The target is a phage tail assembly protein, possibly a single domain of it.

Target sequence: MESLLDSMTITLSRPFIIKGESCDTITIREPKLRDRIMFSNDKSGLEERTATMLARLANLEREDLYALPACDYDQIEAAFNELVKHPKDRHQI

Starting nanobody, numbered sequentially along its chain: DVQLQASGGGSVQAGGSLRLSCVASQNLSRFGLLGWYRQVPGSQRERVALILPFGTIYAGSVEGRFTISRDNAKNSIYLQMNNLKPEDSAVYYCRAVGFRVYWGQGTQVTVSS

Co-folded model of the target and the binder:
């Protein structure tokens, strides 16, 4: 997993087709205030709100996330968890 | 490694209350996503309640009746379940997302009519 100050790239457990292209990685960007506001204003259900937010951070569609193996979705959640922390508090690899 | 210990399950009559607890072996500040899930035999685990940095969210079936909370001093996550219904019967699992995903072992909740 590659980590920059404002993004993290996870390696998928297997190649995945996104918009007709085979992908081995997904990059998640650091959330910004706009992302928090959009999440707060989202009135959809629990699963939809979370998936919508994470898909936005990954520059994917929500349906792309729904199709991922659970272990790969878990990696996206872990990346989000690191990116919401102050950089000094993030896990060092 | 991180261990999550869930407790507080039991049997209760419909309309009753239970409070589930989940104690983490590490400081909760290491986790950005915290939650409770439940599973009825033969079904997939479903999300019940989540704590995110951006706020808390609940499944529609439990909103208004369940409250998720955290106590950082005790490294604990709670699920207060009020006005319980027979359809709330399930094994409840806590989940914490840090560097990777961690699950508790589960605690049985049984609600009788």
């Amino acid at each position: 997993m590659e980590s920059l100050l404002d993004s993290m790239t996870i390696t998928l457990s297997r190649p995945f087709i996104i918009k007709g292209e085979s992908c081995d990685t997904i990059t998640i960007r650091e959330p910004k205030l706009r992302d928090r506001i959009m999440f707060s204003n989202d009135k959809s259900g629990l699963e939809e709100r979370t998936a919508t937010m994470l898909a936005r951070l990954a520059n994917l569609e929500r349906e792309d996330l729904y199709a991922l193996p659970a272990c790969d979705y878990d990696q996206i959640e872990a990346a989000f968890n690191e990116l919401v922390k102050h950089p000094k508090d993030r896990h060092q690899i | 490694d991180v261990q999550l210990q869930a407790s507080g399950g039991g049997s209760v009559q419909a309309g009753g209350s239970l409070r589930l607890s989940c104690v983490a072996s590490q400081n909760l500040s290491r986790f950005g996503l915290l939650g409770w899930y439940r599973q009825v035999p033969g079904s997939q685990r479903e999300r019940v309640a989540l704590i995110l940095p951006f706020g808390t969210i609940y499944a529609g079936s439990v909103e208004g009746r369940f409250t998720i909370s955290r106590d950082n001093a005790k490294n604990s996550i709670y699920l207060q379940m009020n006005n319980l219904k027979p359809e709330d019967s399930a094994v409840y699992y806590c989940r914490a997302v840090g560097f990777r995903v961690y699950w508790g072992q589960g605690t049985q909740v049984t609600v009788s009519s």

All structures and changes in binding here come from calculation, not experiment.

## Step 1: Val97

The nanobody's Val97, in CDR3, rests against the target's Glu77 and Ala78. What does Val97Ala do?

Prediction: The calculation disfavors it, and no reliable binding pose emerges. Removing two methyl groups probably leaves a gap against the target helix.

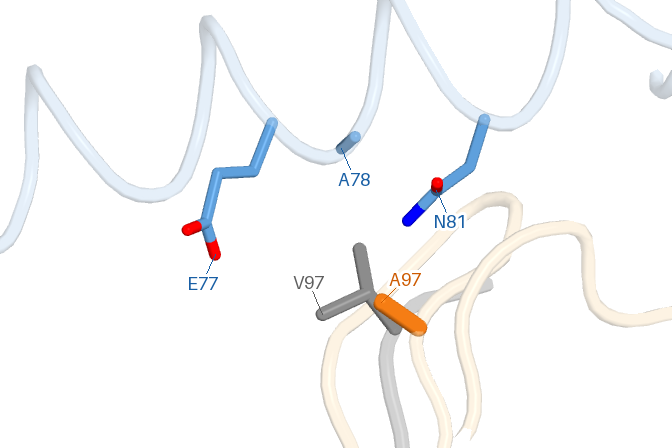
Val97Ala near the target's Glu77, Ala78 and Asn81, with the old side chain gray, the new one orange and target residues blue. Only one of the repeated predictions is pictured each time, with dashes for its possible hydrogen bonds; some don't hold up in repeat predictions, and the text doesn't count them.

## Step 2: Phe54

Phe54, in CDR2, nestles among the target's Pro31, Arg36, Phe39, Met53 and Phe80. How does Phe54Thr fare?

Prediction: It underperforms in silico, and its placement is uncertain. Small, polar threonine likely cannot fill this largely hydrophobic pocket.

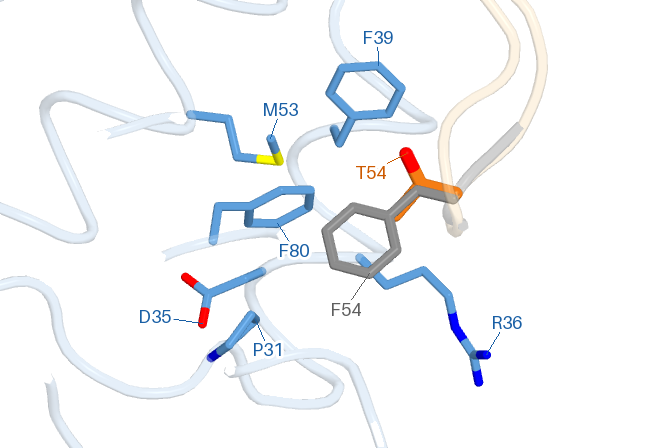
Phe54Thr laid onto the earlier pose, near the target's Arg36, Phe39, Met53 and Phe80.

## Step 3: Arg100

Arg100, in CDR3, just grazes the target's Ala78. What comes of Arg100Lys?

Prediction: Computed binding is about the same, so arginine stays. Lysine makes no lasting contact, and the neighboring Phe99 loses touch with target Ile93. Position 100 seems peripheral.

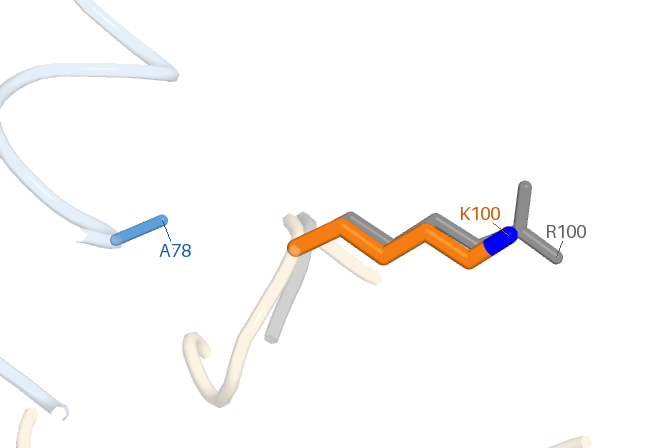
Arg100Lys beside the target's Ala78.

## Step 4: Leu52

Leu52, in CDR2, leans on the target's Phe39. What happens with Leu52Glu?

Prediction: The mutation is predicted to destabilize the complex, and no dependable pose is found. This aromatic surface probably needs a nonpolar partner, and burying a charge there would be costly.

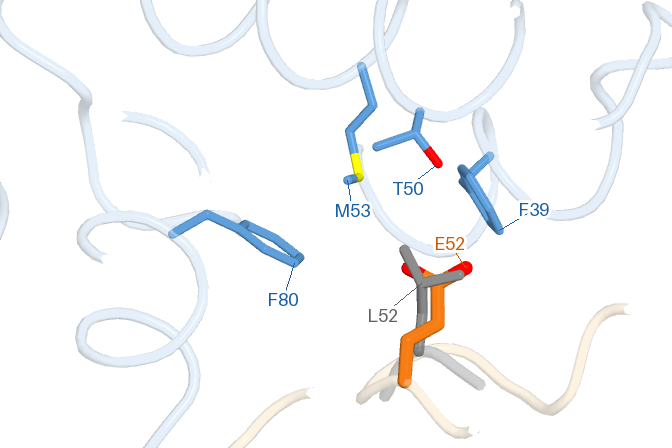
Leu52Glu near the target's Phe39, Thr50, Met53 and Phe80.

## Step 5: Gly32

Gly32, in CDR1, hydrogen-bonds through its backbone to the target's Asn81. What is the effect of Gly32Asn?

Prediction: The calculation favors it, making this the running best. Asn32 keeps the backbone bond, adds a side-chain hydrogen bond to Asn81 and packs against target Val84. It plausibly uses surface that glycine, lacking a side chain, cannot reach.

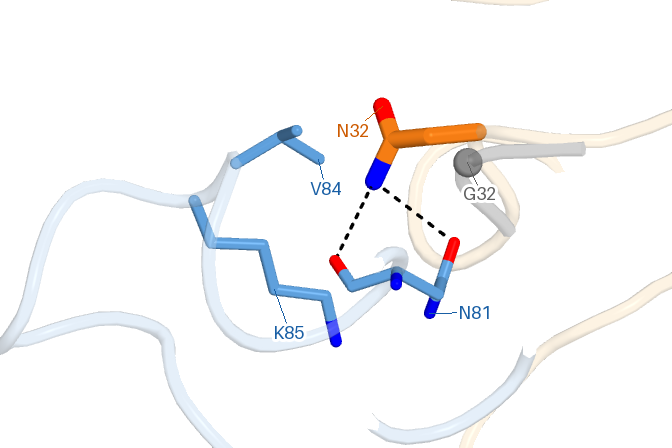
Gly32Asn with the target's Asn81, Val84 and Lys85.

## Step 6: Leu52 and Pro53

In CDR2, Leu52 touches the target's Phe39, while Pro53 sits against its Phe80 and Val84. How does Leu52Ser + Pro53Ser compare?

Prediction: The pair underperforms the running best in silico. Ser52 has no consistent partner, and Ser53 only brushes target Arg36. The nanobody's Leu33 gains contact with target Glu77, but Asn32 loses its side-chain hydrogen bond. Lost hydrophobic packing is a likely cause, though the two mutations cannot be separated.

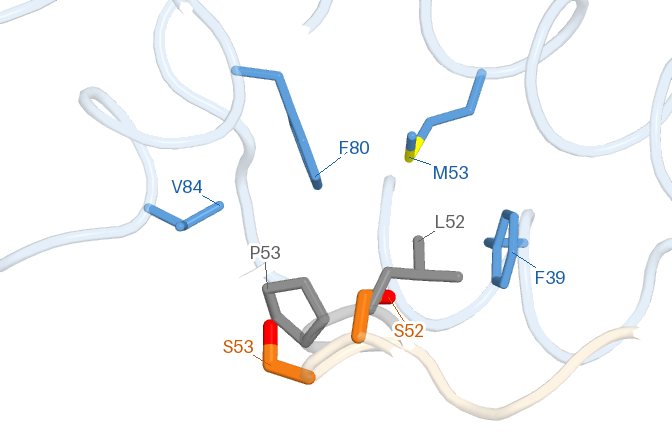
Leu52Ser + Pro53Ser near the target's Phe39, Met53, Phe80 and Val84.

## Step 7: Val101

Val101, in CDR3, lies against the target's Asp74. Where does Val101Trp lead?

Prediction: It is strongly disfavored by the calculation, leaving no trustworthy pose. The bulky indole may not fit, or may disturb the nanobody's nearby salt bridges to Asp74 and Glu77.

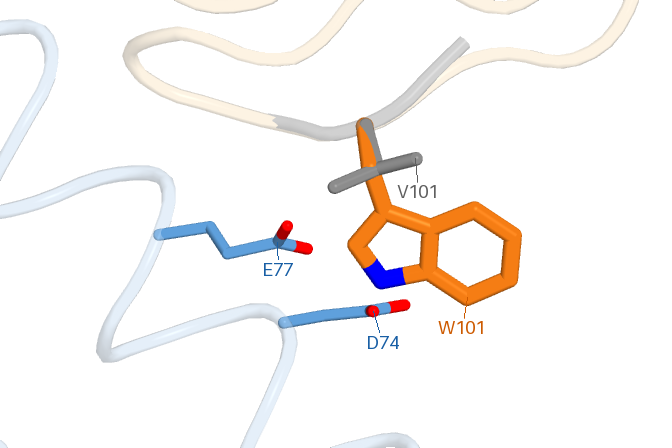
Val101Trp laid onto the earlier pose, beside the target's Asp74 and Glu77.

## Step 8: Leu33 and Val97

Leu33, in CDR1, contacts the target's Phe80, and Val97, in CDR3, its Glu77. What does Leu33Arg + Val97Leu bring?

Prediction: Marked destabilization is expected, and the binding geometry is unresolved. Arginine brings charge to a hydrophobic contact, while leucine may crowd a space suited to valine. Either or both could be responsible.

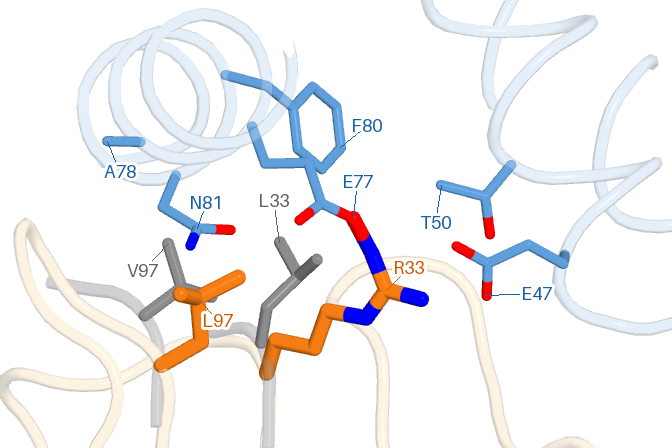
Leu33Arg + Val97Leu near the target's Glu77, Ala78, Phe80 and Asn81.

## Step 9: Arg95

Arg95, in CDR3, forms salt bridges with the target's Asp74 and Glu77. How does the complex respond to Arg95Gly?

Prediction: The variant underperforms badly in silico and cannot be placed with confidence. Glycine offers the acidic pair no countercharge and may also loosen the base of the loop.

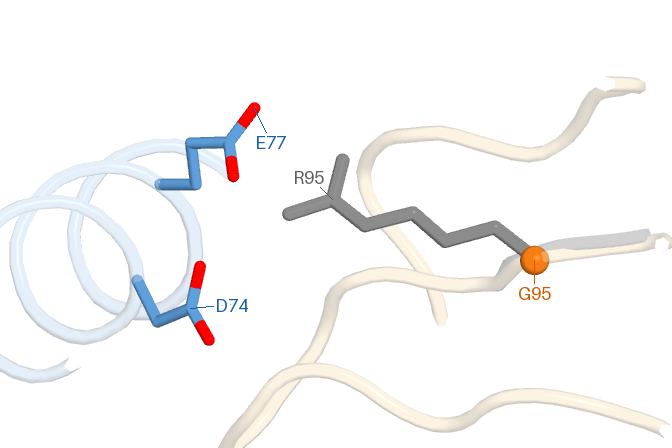
Arg95Gly laid onto the earlier pose, by the target's Asp74 and Glu77.

## Step 10: Phe54

In the running best, Phe54 touches the target's Pro31, Asp35, Arg36, Phe39, Met53 and Phe80. What about Phe54Ile?

Prediction: The calculation heavily disfavors it and yields no reliable pose. Together with the threonine result, this suggests that the pocket needs a large, flat ring and that hydrophobicity alone is insufficient.

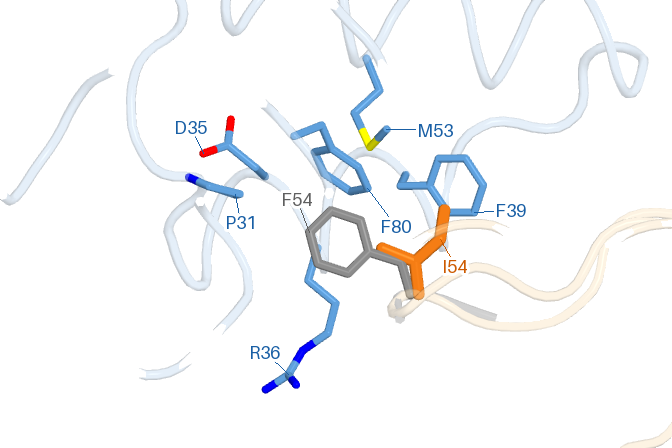
Phe54Ile laid onto the earlier pose, among the target's Arg36, Phe39, Met53 and Phe80.

## Step 11: Ile57

Ile57, in CDR2, meets the target's Phe39 and Leu46. What follows from Ile57Phe?

Prediction: It outperforms in silico and becomes the running best. Phe57 packs against target Phe39 and Ser40, and the nanobody's framework Tyr37 gains a hydrogen bond to target Glu47. Ring-to-ring packing may outweigh the losses elsewhere: Asn32's side-chain hydrogen bond, and the packing of Arg47 and Pro53 against target Glu47 and Phe80, respectively.

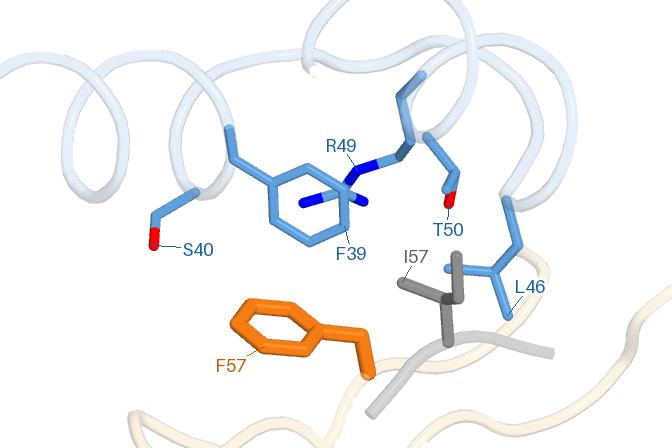
Ile57Phe near the target's Phe39, Ser40 and Leu46.

## Step 12: Leu50

Leu50, in CDR2, rests on the target's Leu46. How does Leu50Phe turn out?

Prediction: It is predicted to destabilize the complex substantially. Phe50 reaches target Phe39 as well as Leu46, and the nanobody's Phe54 gains contact with target Phe80, while Phe57 leaves target Ser40. These contacts don't explain the drop, though crowding is possible.

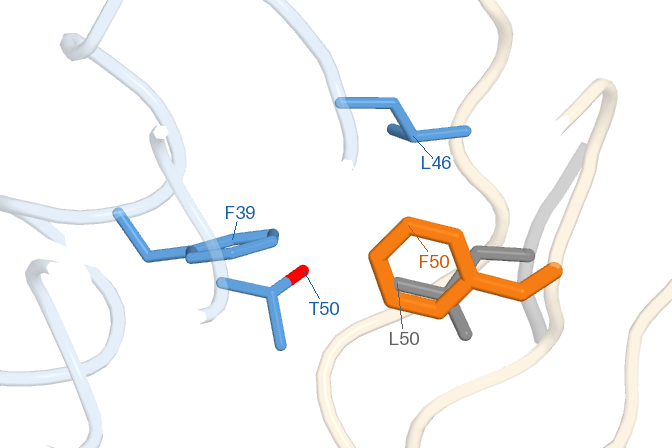
Leu50Phe with the target's Phe39, Leu46 and Thr50.

## Step 13: Leu50 and Arg100

Leu50 contacts the target's Leu46, and Arg100 skims its Ala78. What does Leu50Tyr + Arg100Lys do?

Prediction: This combination is sharply disfavored by the calculation. Tyr50 still touches Leu46, and Lys100 finds no steady partner. The nanobody's Leu33 and Phe54 gain contacts, while Leu52 loses target Phe80. Since Arg100Lys alone changed little earlier, suspicion falls on tyrosine, another ring that may be too bulky here.

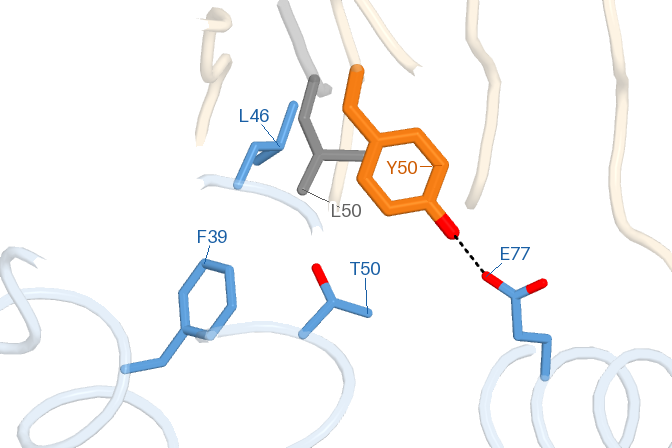
Leu50Tyr near the target's Phe39, Leu46, Thr50 and Glu77.

## Step 14: Phe54 and Phe99

Phe54, in CDR2, now touches the target's Arg36 and Phe39, and Phe99, in CDR3, its Glu82. How does Phe54Trp + Phe99Tyr perform?

Prediction: The pair is predicted to stabilize the complex and is carried forward. Trp54 spans target Arg36, Phe39, Met53 and Phe80, while Tyr99 contacts target Glu82 and His91. The nanobody's Gly98 also gains a backbone hydrogen bond to target Asn81. The indole may fill the pocket better, and tyrosine may suit its polar neighbors, but neither can be credited alone.

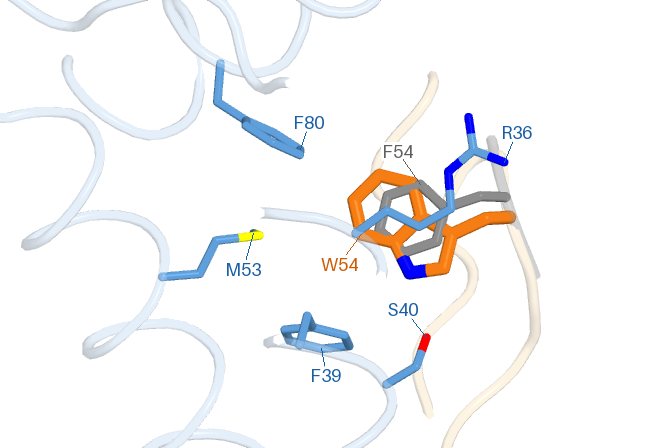
Phe54Trp among the target's Arg36, Phe39, Met53 and Phe80.

## Step 15: Pro53

Pro53, in CDR2, sits against the target's Val84. What results from Pro53Asn?

Prediction: In silico, it underperforms by a wide margin. Asn53 still touches Val84, and the nanobody's Asn32, Leu33 and Trp54 all gain contacts, so the contacts offer no explanation. Proline's rigid, nonpolar ring may hold the loop in shape for Trp54.

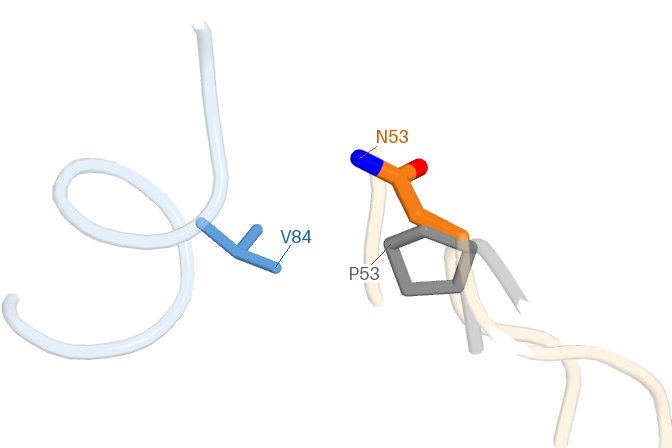
Pro53Asn beside the target's Val84.

## Step 16: Arg30

Arg30, in CDR1, makes a backbone hydrogen bond to the target's Asn81. What is the effect of Arg30Lys?

Prediction: The calculation is essentially indifferent, and arginine is retained. Lys30 makes the same bond, probably because it relies only on the main chain.

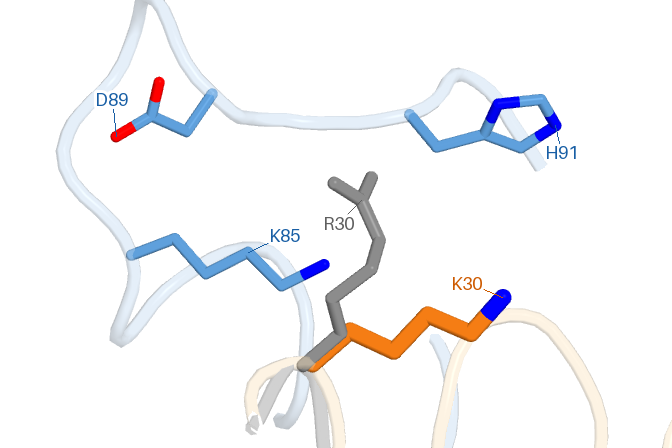
Arg30Lys near the target's Lys85, Asp89 and His91.

## What the predictions favor

The overall best design carries Gly32Asn + Phe54Trp + Ile57Phe + Phe99Tyr. It far outperforms the starting nanobody in silico, with a confidently modelled interface.

Final sequence: DVQLQASGGGSVQAGGSLRLSCVASQNLSRFNLLGWYRQVPGSQRERVALILPWGTFYAGSVEGRFTISRDNAKNSIYLQMNNLKPEDSAVYYCRAVGYRVYWGQGTQVTVSS

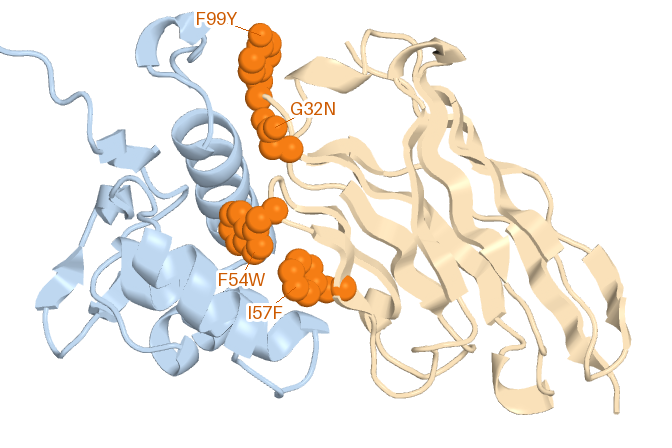
The whole final complex, with the target pale blue, the nanobody pale orange and side chains that differ from the start as orange spheres.

The predictions favor covering the target's hydrophobic patch around Phe39, Met53 and Phe80 with aromatic rings at nanobody positions 54 and 57, supported by Leu52 and Pro53. Next door, target Leu46 appears to prefer leucine to a ring at position 50.

The target's acidic Asp74 and Glu77 call for a positive partner, supplied by Arg95, with compact valines nearby at 97 and 101. In the final model, framework Tyr37 and Arg47 also engage target Glu47. Target Asn81 gathers backbone hydrogen bonds from nanobody positions 30, 32, 97 and 98, while Asn32 also packs against target Val84 and Tyr99 reaches target Glu82 and His91.

Arginine and lysine look interchangeable at 30 and 100. The calculations argue against shrinking the side chains at 54 or 97, removing Arg95, putting polar residues at 52 or 53, and introducing large rings at 50 or 101.